The target, L-dopachrome isomerase from Hexamitinae: MPCAIIHSNVNIDQAKSDQLTSEISRVIAKCADKPEAYVMVGYQHVVSLAFGGSNQPAAFVELSSIGALDPDKNKTMSQQISQKFAELLSIDGSRVYVTFTEVKPSNWGFNGTTF

The starting binder, an antibody Fv: VH: EVQLQESGPSLVKPSQTLSLTCSVTGDSVTSDFWSWIRKFPGNKLEYMGYIFEAGSTEYHPSLKSRISITRDTSKNQYYLQLNSVTTEDTATYYCASFQSSVWGAGTTVTVSS VL: DIVLTQSPATLSVTPGDSVSLSCRASQSVSESLHWYQQKSHESPRLLIKYADDLMSGIPSRFSGSGSGTDFTLSINSVETEDFGMYFCQQAKGYILTFGGGTKLEIK

A model of the two together, with the target as the first chain:
Amino acid sequence: MPCAIIHSNVNIDQAKSDQLTSEISRVIAKCADKPEAYVMVGYQHVVSLAFGGSNQPAAFVELSSIGALDPDKNKTMSQQISQKFAELLSIDGSRVYVTFTEVKPSNWGFNGTTF
Amino acid sequence: EVQLQESGPSLVKPSQTLSLTCSVTGDSVTSDFWSWIRKFPGNKLEYMGYIFEAGSTEYHPSLKSRISITRDTSKNQYYLQLNSVTTEDTATYYCASFQSSVWGAGTTVTVSS
Amino acid sequence: DIVLTQSPATLSVTPGDSVSLSCRASQSVSESLHWYQQKSHESPRLLIKYADDLMSGIPSRFSGSGSGTDFTLSINSVETEDFGMYFCQQAKGYILTFGGGTKLEIK
């Protein structure tokens, strides 16, 4: 049950957004070893996003998951997610933050109930 | 090391309920998705459904009207109930972990008069 | 449901031959396709996850490839221990499905 919301000051069209979210969804599903049907990825354009005092291209990814978060998996996801931003949006990895938050199954609603 | 073991009857009469138990050792029944899978004569495999960490379930659409997967966290077990069985439910039944692909040894259930 | 079609249904080979087994999905499953081996009177054994990730302890003569709808399991130089059933399984959808299997048998 991973969910990732991407915040970036790079304004992209629907086609590019769909490509990015689809590719990040596959990265998360594989690294977290979760069925991709339960993976959610969203892209939110942020008009201004300062990092290091600069509004140059940057991104912040809030990744929440029920389990499947450990130091090795988090490192792998950070590496592969940053690579997608470099490839698709030309955002350098030094300007990408990813946070990883564990969520208890009972705190994660789905289909009118919890996990 | 995660280990799974099925238990239950090897023979069930048509129209009765098939009830199986999976005993989980080496992990908590609340720490993963746990599934029931069956192999028919002729080697066809069917994912029957699974139970999530919090106890909700997802079932194969063809079984939804007659399947129930439940658990007992104090015994570290999860269960299959399949109602109104027919000879077409004759199969080897496996419990399996969703992600680690650890399988039990399987239990053969024959549905016959 | 995502239907997986495996071909051939039976493949008869001599030890030492190299073989390829096919799995085709009714819709894209991206890379979420796993391969299992099942020998007589044994439970299935996971060989490959996510199309091409060989599991620890599986001989390197096994390999996988493909993405989307078309996937292949390859065995270079089949050994006598490799005979049995091979299944593909998709993990993209809510309900997981298996292919019909390929029986690898001695010629």
């Amino acid at each position: 049950m991973p969910c990732a919301i991407i915040h970036s000051n790079v304004n992209i069209d629907q086609a590019k957004s769909d490509q990015l979210t689809s590719e990040i969804s596959r990265v998360i599903a594989k690294c977290a070893d979760k069925p991709e049907a339960y993976v959610m990825v969203g892209y939110q354009h942020v008009v201004s996003l300062a990092f290091g005092g600069s509004n140059q291209p940057a991104a912040f990814v809030e990744l929440s998951s029920i389990g499947a978060l450990d130091p090795d998996k988090n490192k792998t996801m950070s590496q592969q997610i940053s690579q997608k931003f470099a490839e698709l949006l030309s955002i350098d990895g030094s300007r990408v933050y990813v946070t990883f938050t564990e969520v208890k199954p009972s705190n994660w609603g789905f289909n009118g109930t919890t996990f | 090391e995660v280990q799974l073991q099925e238990s239950g009857p090897s023979l069930v009469k048509p129209s009765q309920t098939l009830s199986l138990t999976c005993s989980v050792t080496g992990d908590s029944v609340t720490s993963d998705f746990w599934s029931w899978i069956r192999k028919f004569p002729g080697n066809k495999l069917e994912y029957m459904g699974y139970i999530f960490e919090a106890g909700s379930t997802e079932y194969h659409p063809s079984l939804k009207s007659r399947i129930s997967i439940t658990r007992d966290t104090s015994k570290n077990q999860y269960y299959l109930q399949l109602n109104s069985v027919t000879t077409e439910d004759t199969a080897t039944y496996y419990c399996a972990s969703f992600q680690s692909s650890v399988w039990g040894a399987g239990t053969t259930v024959t549905v016959s008069s | 449901d995502i239907v997986l079609t495996q071909s051939p249904a039976t493949l008869s080979v001599t030890p030492g031959d190299s073989v390829s087994l096919s799995c085709r999905a009714s819709q894209s499953v991206s890379e979420s396709l796993h391969w299992y081996q099942q020998k007589s009177h044994e439970s299935p054994r996971l060989l490959i996850k996510y199309a091409d990730d060989l599991m620890s302890g599986i001989p390197s003569r096994f390999s996988g490839s493909g993405s989307g709808t078309d996937f292949t399991l390859s065995i270079n130089s089949v050994e006598t221990e490799d005979f049995g059933m091979y299944f593909c399984q998709q993990a993209k959808g809510y309900i997981l499905t298996f292919g019909g299997g390929t029986k690898l048998e001695i010629k």

The site combined a charged stretch of the target, including R26, K30, D33, K34 and E36, with a more hydrophobic surface formed by M1, P35, Y38, P105 and F115. The heavy chain covered the hydrophobic part, largely through heavy F33, F52, A54 and F98. The light chain met the charges, with salt bridges from light K49 to D33, light D53 to K30 and light K92 to E36.

Binder residues are marked heavy or light and numbered sequentially along each chain, and unmarked residues belong to the target. All structures and outcomes here were computed, not measured. Each trial made substitutions in the reference, meaning the best design up to that point.

## Trial 1: heavy 33, 56 and 99

Heavy F33E + S56H + Q99H was set against the reference, and its predicted binding was indistinguishable. In CDR-H1, heavy E33 traded contact with M1 and P35 for a salt bridge to K34. In CDR-H2, heavy H56 gave up a hydrogen bond to the T114 backbone and lay against Y38 and F115. In CDR-H3, heavy H99 added a bond to the D33 side chain. Gains and losses may have cancelled, and the reference was kept.

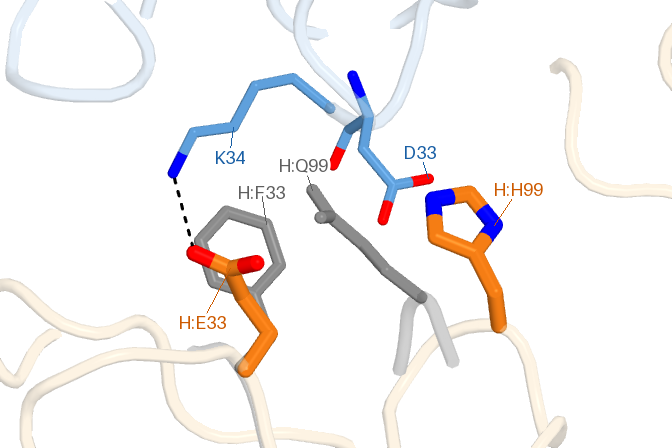
Heavy Q99H and F33E near target D33 and K34, with the old binder laid onto the new pose, old side chains gray, new ones orange and target residues blue. The close-ups each come from a single predicted structure, whose polar contacts are dashed; the text follows the consensus of the predictions, so the two can differ.

## Trial 2: light 30

Next to the reference, light S30L was predicted to bind worse. The serine in CDR-L1 had rested against R26, but the leucine variant could not be placed reliably, so no new contacts explained the result. A greasy side chain may have been ill suited to the charged surroundings of R26 and E36.

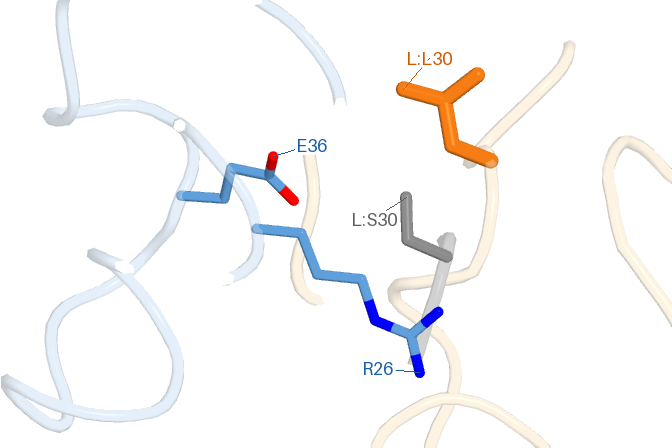
Light S30L with target R26 and E36.

## Trial 3: heavy 99

With heavy Q99N, binding was expected to stay about the same. Asparagine, one methylene shorter than glutamine, hydrogen-bonded to the side chain of D33 instead of its backbone. Either amide apparently served, and glutamine stayed.

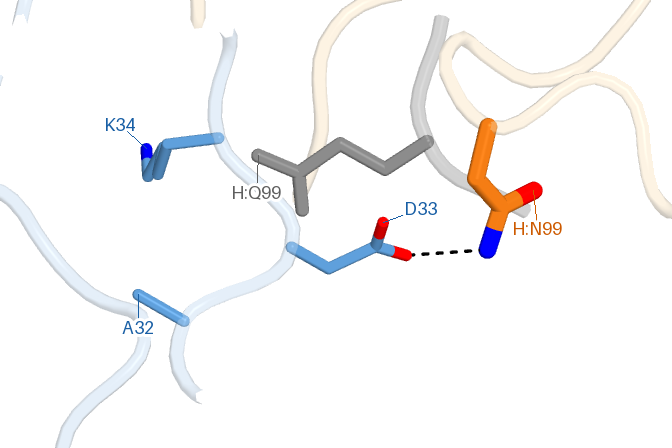
Heavy Q99N with target A32, D33 and K34.

## Trial 4: light 50

Light Y50L was inferior to the reference in predicted binding. This CDR-L2 tyrosine had lain against K30 and D33 while hydrogen-bonding to D33 and the A29 backbone. The variant's pose was uncertain, but leucine offers neither a flat ring nor a hydroxyl, and either loss could have mattered.

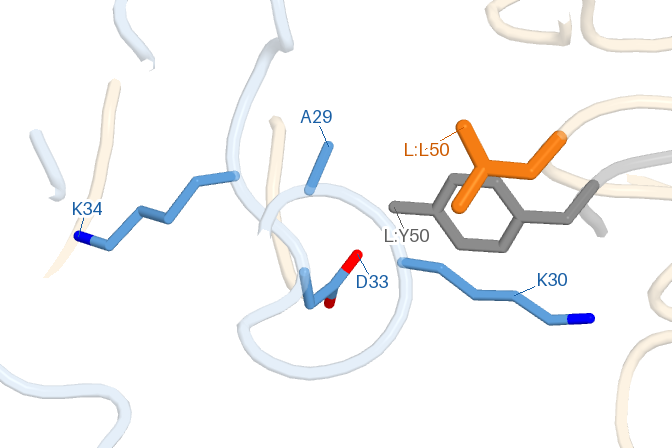
Light Y50L with target A29, K30, D33 and K34.

## Trial 5: heavy 54

Heavy A54G was predicted to bind far better and became the reference. The CDR-H2 alanine had pressed against P105 and F115, with a backbone hydrogen bond to the latter, whereas glycine only grazed them. Elsewhere, heavy S56 reached F115, heavy F98 reached K34, and light S30 bonded to E36 as light K92 lost its salt bridge.

The contacts did not readily explain so large a gain. Removing the methyl group may have relieved crowding, or glycine's flexible backbone may have let the loop settle.

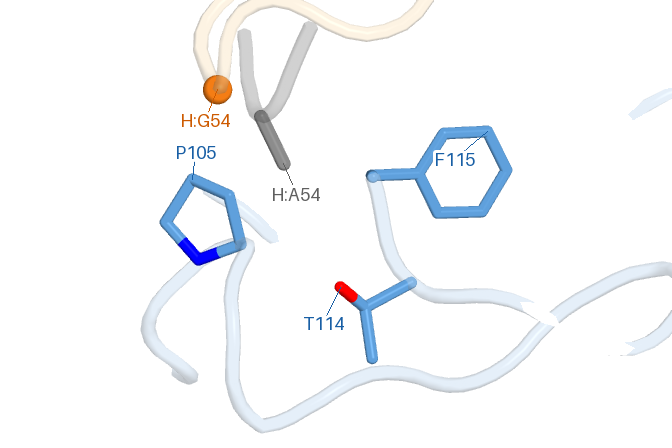
Heavy A54G with target P105, T114 and F115.

## Trial 6: heavy 53, 54 and 98

With heavy E53L + G54L + F98N, binding was expected to weaken greatly. The substitutions removed the carboxylate paired with K34, put bulk beside P105 and F115, and took away the CDR-H3 ring that covered D33, K34 and P35. No trustworthy pose emerged. Crowding at heavy 54 would fit trial 5, but any of the changes could have been responsible.

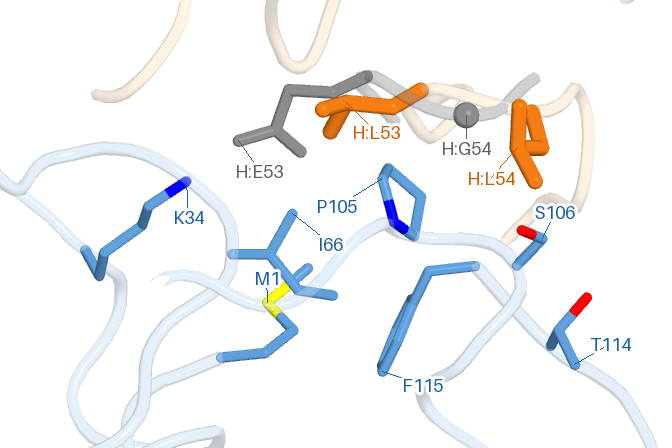
Heavy E53L and G54L with target M1, K34, I66, P105 and F115.

## Trial 7: heavy 33 and 98, light 50

Set against the reference, heavy F33Y + heavy F98L + light Y50K was far inferior in modelled binding. Heavy Y33 kept M1 and P35 and added a hydrogen bond to K34, but heavy L98 retained only P35. Light K50 lost the tyrosine's bonds to A29 and D33, and the salt bridge from light D53 to K30 disappeared. A lysine beside K30 may have been repelled, although its effect was not isolated.

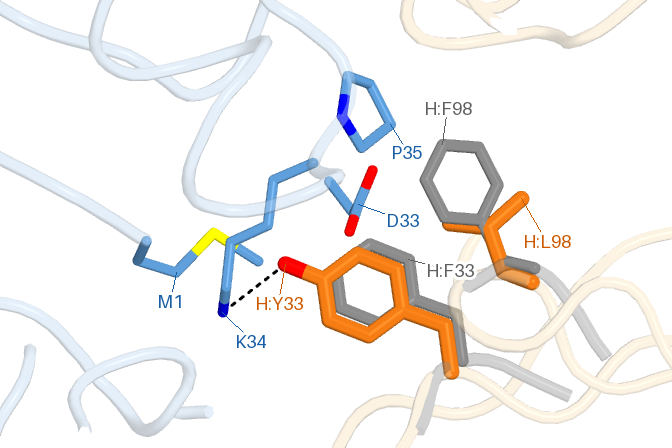
Heavy F33Y and F98L with target M1, D33, K34 and P35.

## Trial 8: heavy 53, light 50 and 94

Heavy E53I + light Y50N + light Y94R was predicted to bind worse than the reference. Heavy I53 touched P105 but could not pair with K34. Light N50 stayed against K30 without bonding to A29 or D33. In CDR-L3, light R94 extended to F110 but lost the hydrogen bond to the A37 backbone. Each position gave up a polar interaction, which new contacts apparently did not repay.

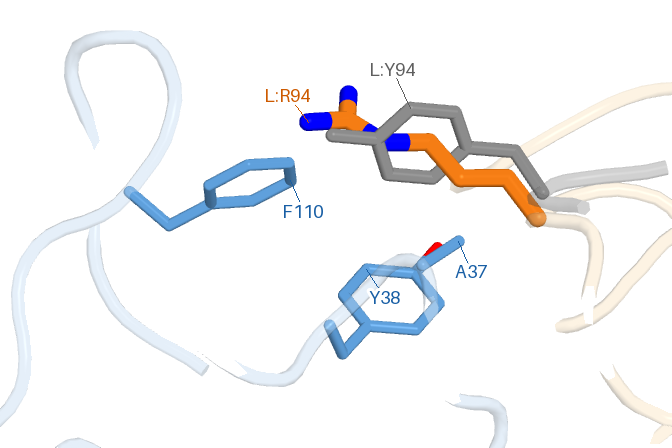
Light Y94R with target A37, Y38 and F110.

## Trial 9: heavy 33

With heavy F33W, binding was expected to strengthen, and the variant became the reference. Phenylalanine had covered M1 and P35, and tryptophan extended that coverage to K34 and Y38. The broad indole probably suited this surface because it could meet proline, an aromatic ring and the hydrocarbon part of lysine together. The gain came even though heavy F98 left K34 and light S30 lost its bond to E36.

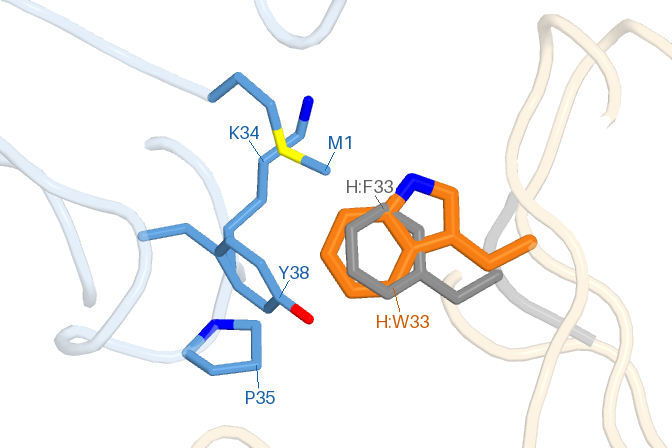
Heavy F33W with target M1, K34, P35 and Y38.

## Trial 10: light 94

Light Y94K could not be told apart from the reference in predicted binding. Lysine lost the hydrogen bond to the A37 backbone but still lay along A37 and Y38. Its long chain seemed an adequate substitute for the ring, suggesting that the bond contributed little. Tyrosine was retained.

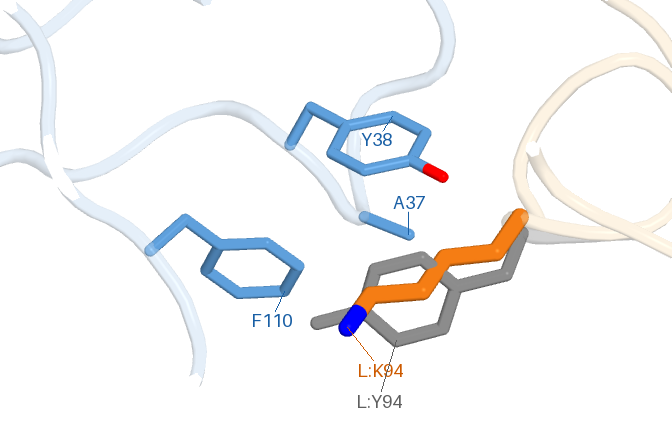
Light Y94K with target A37, Y38 and F110.

## Trial 11: light 50, 53 and 93

Next to the reference, light Y50I + D53Q + G93I was predicted to bind far worse. Light I50 touched K30 but could not hydrogen-bond to D33, and neutral light Q53 lost the salt bridge to K30. In CDR-L3, light I93 added bulk while only brushing A37. New hydrogen bonds elsewhere did not compensate, perhaps because CDR-L2 had lost its polar hold on both K30 and D33.

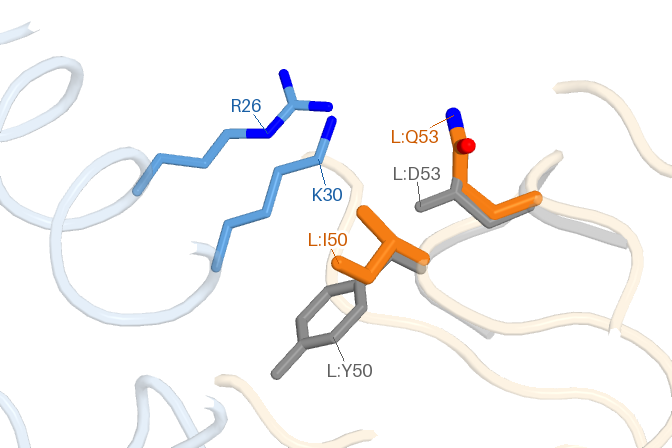
Light Y50I and D53Q near target R26 and K30, with the old binder laid onto the new pose.

## Trial 12: heavy 56 and 98, light 50

With heavy S56K + heavy F98I + light Y50P, binding was expected to weaken. Heavy K56 reached F110 as well as F115. However, heavy I98 lost contact with P35, light P50 lost the bond to D33, and heavy Q99 released the D33 backbone. Removing the aromatic rings plausibly outweighed the added reach, but the effects could not be separated.

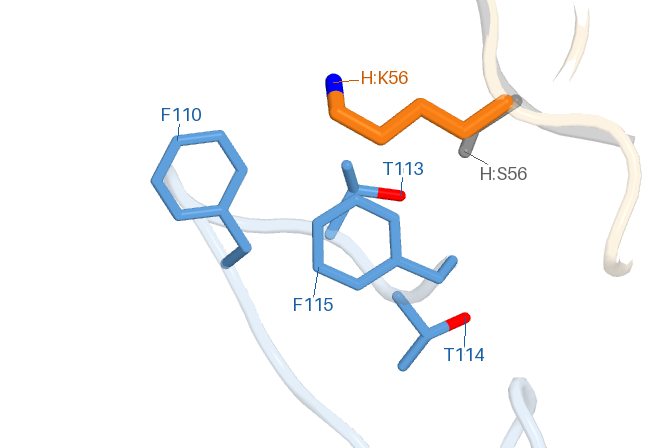
Heavy S56K with target F110, T113, T114 and F115.

## Trial 13: heavy 52

Heavy F52Y was inferior to the reference in computed binding. The CDR-H2 ring remained among M1, Y38 and F115, and tyrosine gained a hydrogen bond to Y38, while heavy E58 lost its own bond to that residue. The hydroxyl may therefore have merely displaced an existing partner, at the cost of bringing a polar group into a hydrophobic patch.

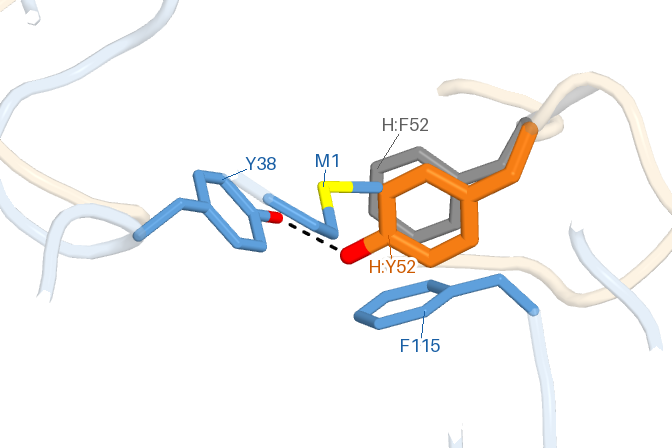
Heavy F52Y with target M1, Y38 and F115.

## Trial 14: heavy 50 and 56, light 93

Heavy Y50A + heavy S56N + light G93A was predicted to bind far worse than the reference. Heavy Y50 in CDR-H2 had only skimmed P35 and Y38, and alanine made no lasting contact. Heavy N56 added a bond to the T114 backbone, while light A93 remained marginal.

These small changes did not explain the size of the loss. Heavy W33 also left K34 and light Y50 released D33, so the tyrosine or glycine may have been helping to position its neighbours.

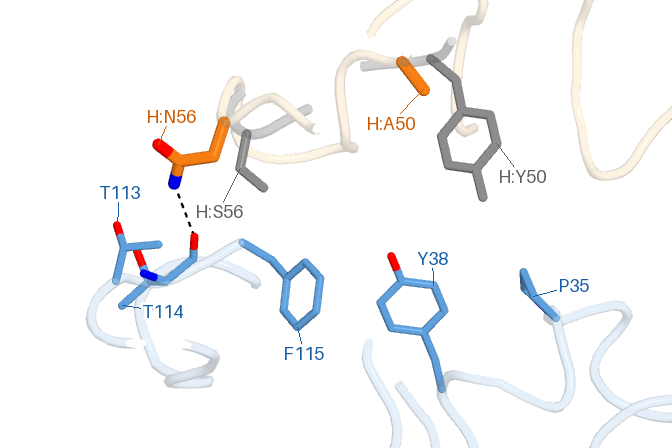
Heavy S56N and Y50A with target P35, Y38, T113, T114 and F115.

## Trial 15: heavy 52, light 49 and 92

With heavy F52K + light K49T + light K92L, binding was expected to weaken sharply. Heavy K52 kept the ring's neighbours and bonded to Y38, but brought a charge into the hydrophobic patch. In the framework, light T49 lost the salt bridge to D33. Light L92 in CDR-L3 preserved the backbone bonds to E36 and A37, so the other substitutions seemed the likelier causes.

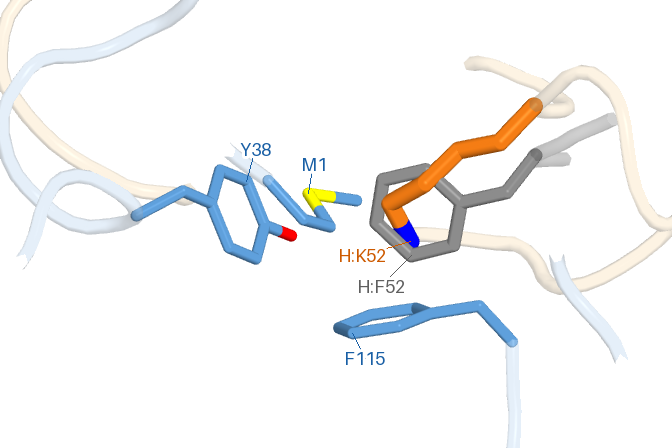
Heavy F52K with target M1, Y38 and F115.

## Trial 16: heavy 56, light 30 and 91

Heavy S56K + light S30N + light A91V was superior in predicted binding and became the reference. Heavy K56 again spanned F110 and F115, a reasonable setting for a long cationic side chain. Light N30 kept R26 and hydrogen-bonded to E36, which the leucine of trial 2 could not have done. Light V91 in CDR-L3, like alanine, only brushed P35 and E36.

Heavy Q99 also gained a bond to K73, while heavy E53 lost its salt bridge to K34. No single substitution could be credited, and heavy S56K had also appeared in the weaker variant of trial 12.

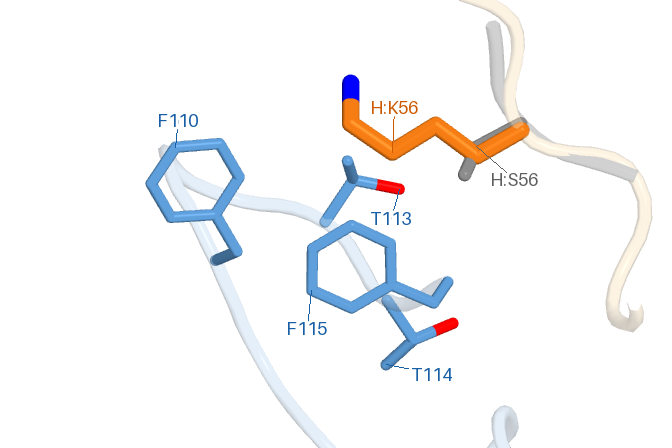
Heavy S56K with target F110, T113, T114 and F115.

## Trial 17: light 94

Light Y94H was predicted to bind about as well as the reference. Histidine stayed against A37 and Y38, hydrogen-bonding to Y38 instead of the A37 backbone, and the salt bridge from heavy E53 to K34 returned. As in trial 10, the position appeared tolerant, and tyrosine stayed.

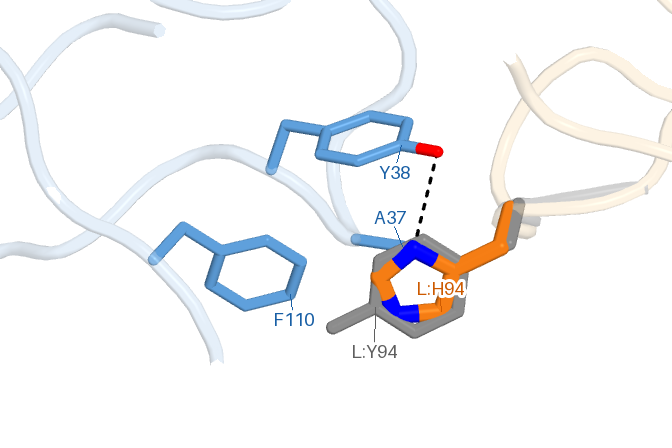
Light Y94H with target A37, Y38 and F110.

## The final design

The best design came from trial 16 and carried heavy F33W + A54G + S56K with light S30N + A91V. Its interface was modelled with confidence, and its predicted binding was far better than that of the start.

Its sequence was: VH: EVQLQESGPSLVKPSQTLSLTCSVTGDSVTSDWWSWIRKFPGNKLEYMGYIFEGGKTEYHPSLKSRISITRDTSKNQYYLQLNSVTTEDTATYYCASFQSSVWGAGTTVTVSS VL: DIVLTQSPATLSVTPGDSVSLSCRASQSVNESLHWYQQKSHESPRLLIKYADDLMSGIPSRFSGSGSGTDFTLSINSVETEDFGMYFCQQVKGYILTFGGGTKLEIK

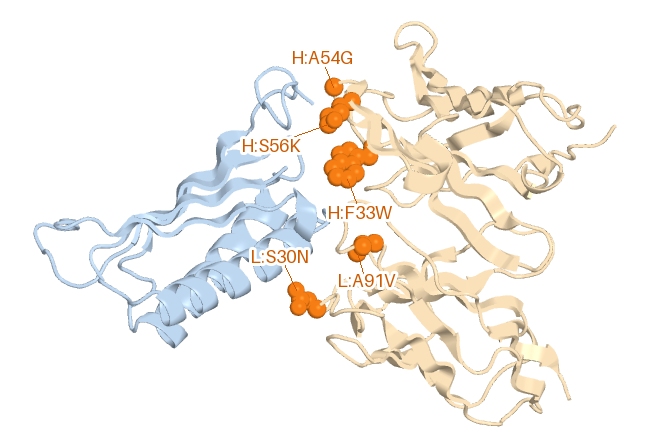
The whole final complex, with the target pale blue, the binder pale orange and side chains that differ from the start as orange spheres.

## What the target wants

On the hydrophobic surface, the predictions favored tryptophan at heavy 33, phenylalanine at heavy 52 and glycine at heavy 54, each supported by a single substitution. Phenylalanine at heavy 98 against P35, and lysine at heavy 56 against F110 and F115, had support only from combined changes.

On the charged stretch, they favored tyrosine at light 50, every replacement of which appeared in a variant predicted to be weaker. Less directly, they favored lysine at light 49 for D33, aspartate at light 53 for K30 and a small polar residue such as asparagine at light 30. Light 92 held E36 and A37 largely through its backbone. Light 94 accepted tyrosine, lysine or histidine, and heavy 99 accepted either amide.

The predictions argued against leucine at light 30, bulk at heavy 54 and polar groups at heavy 52, even ones that formed a new hydrogen bond. More tentatively, they discouraged trimming heavy Y50 or enlarging light G93, although neither made much direct contact with the target.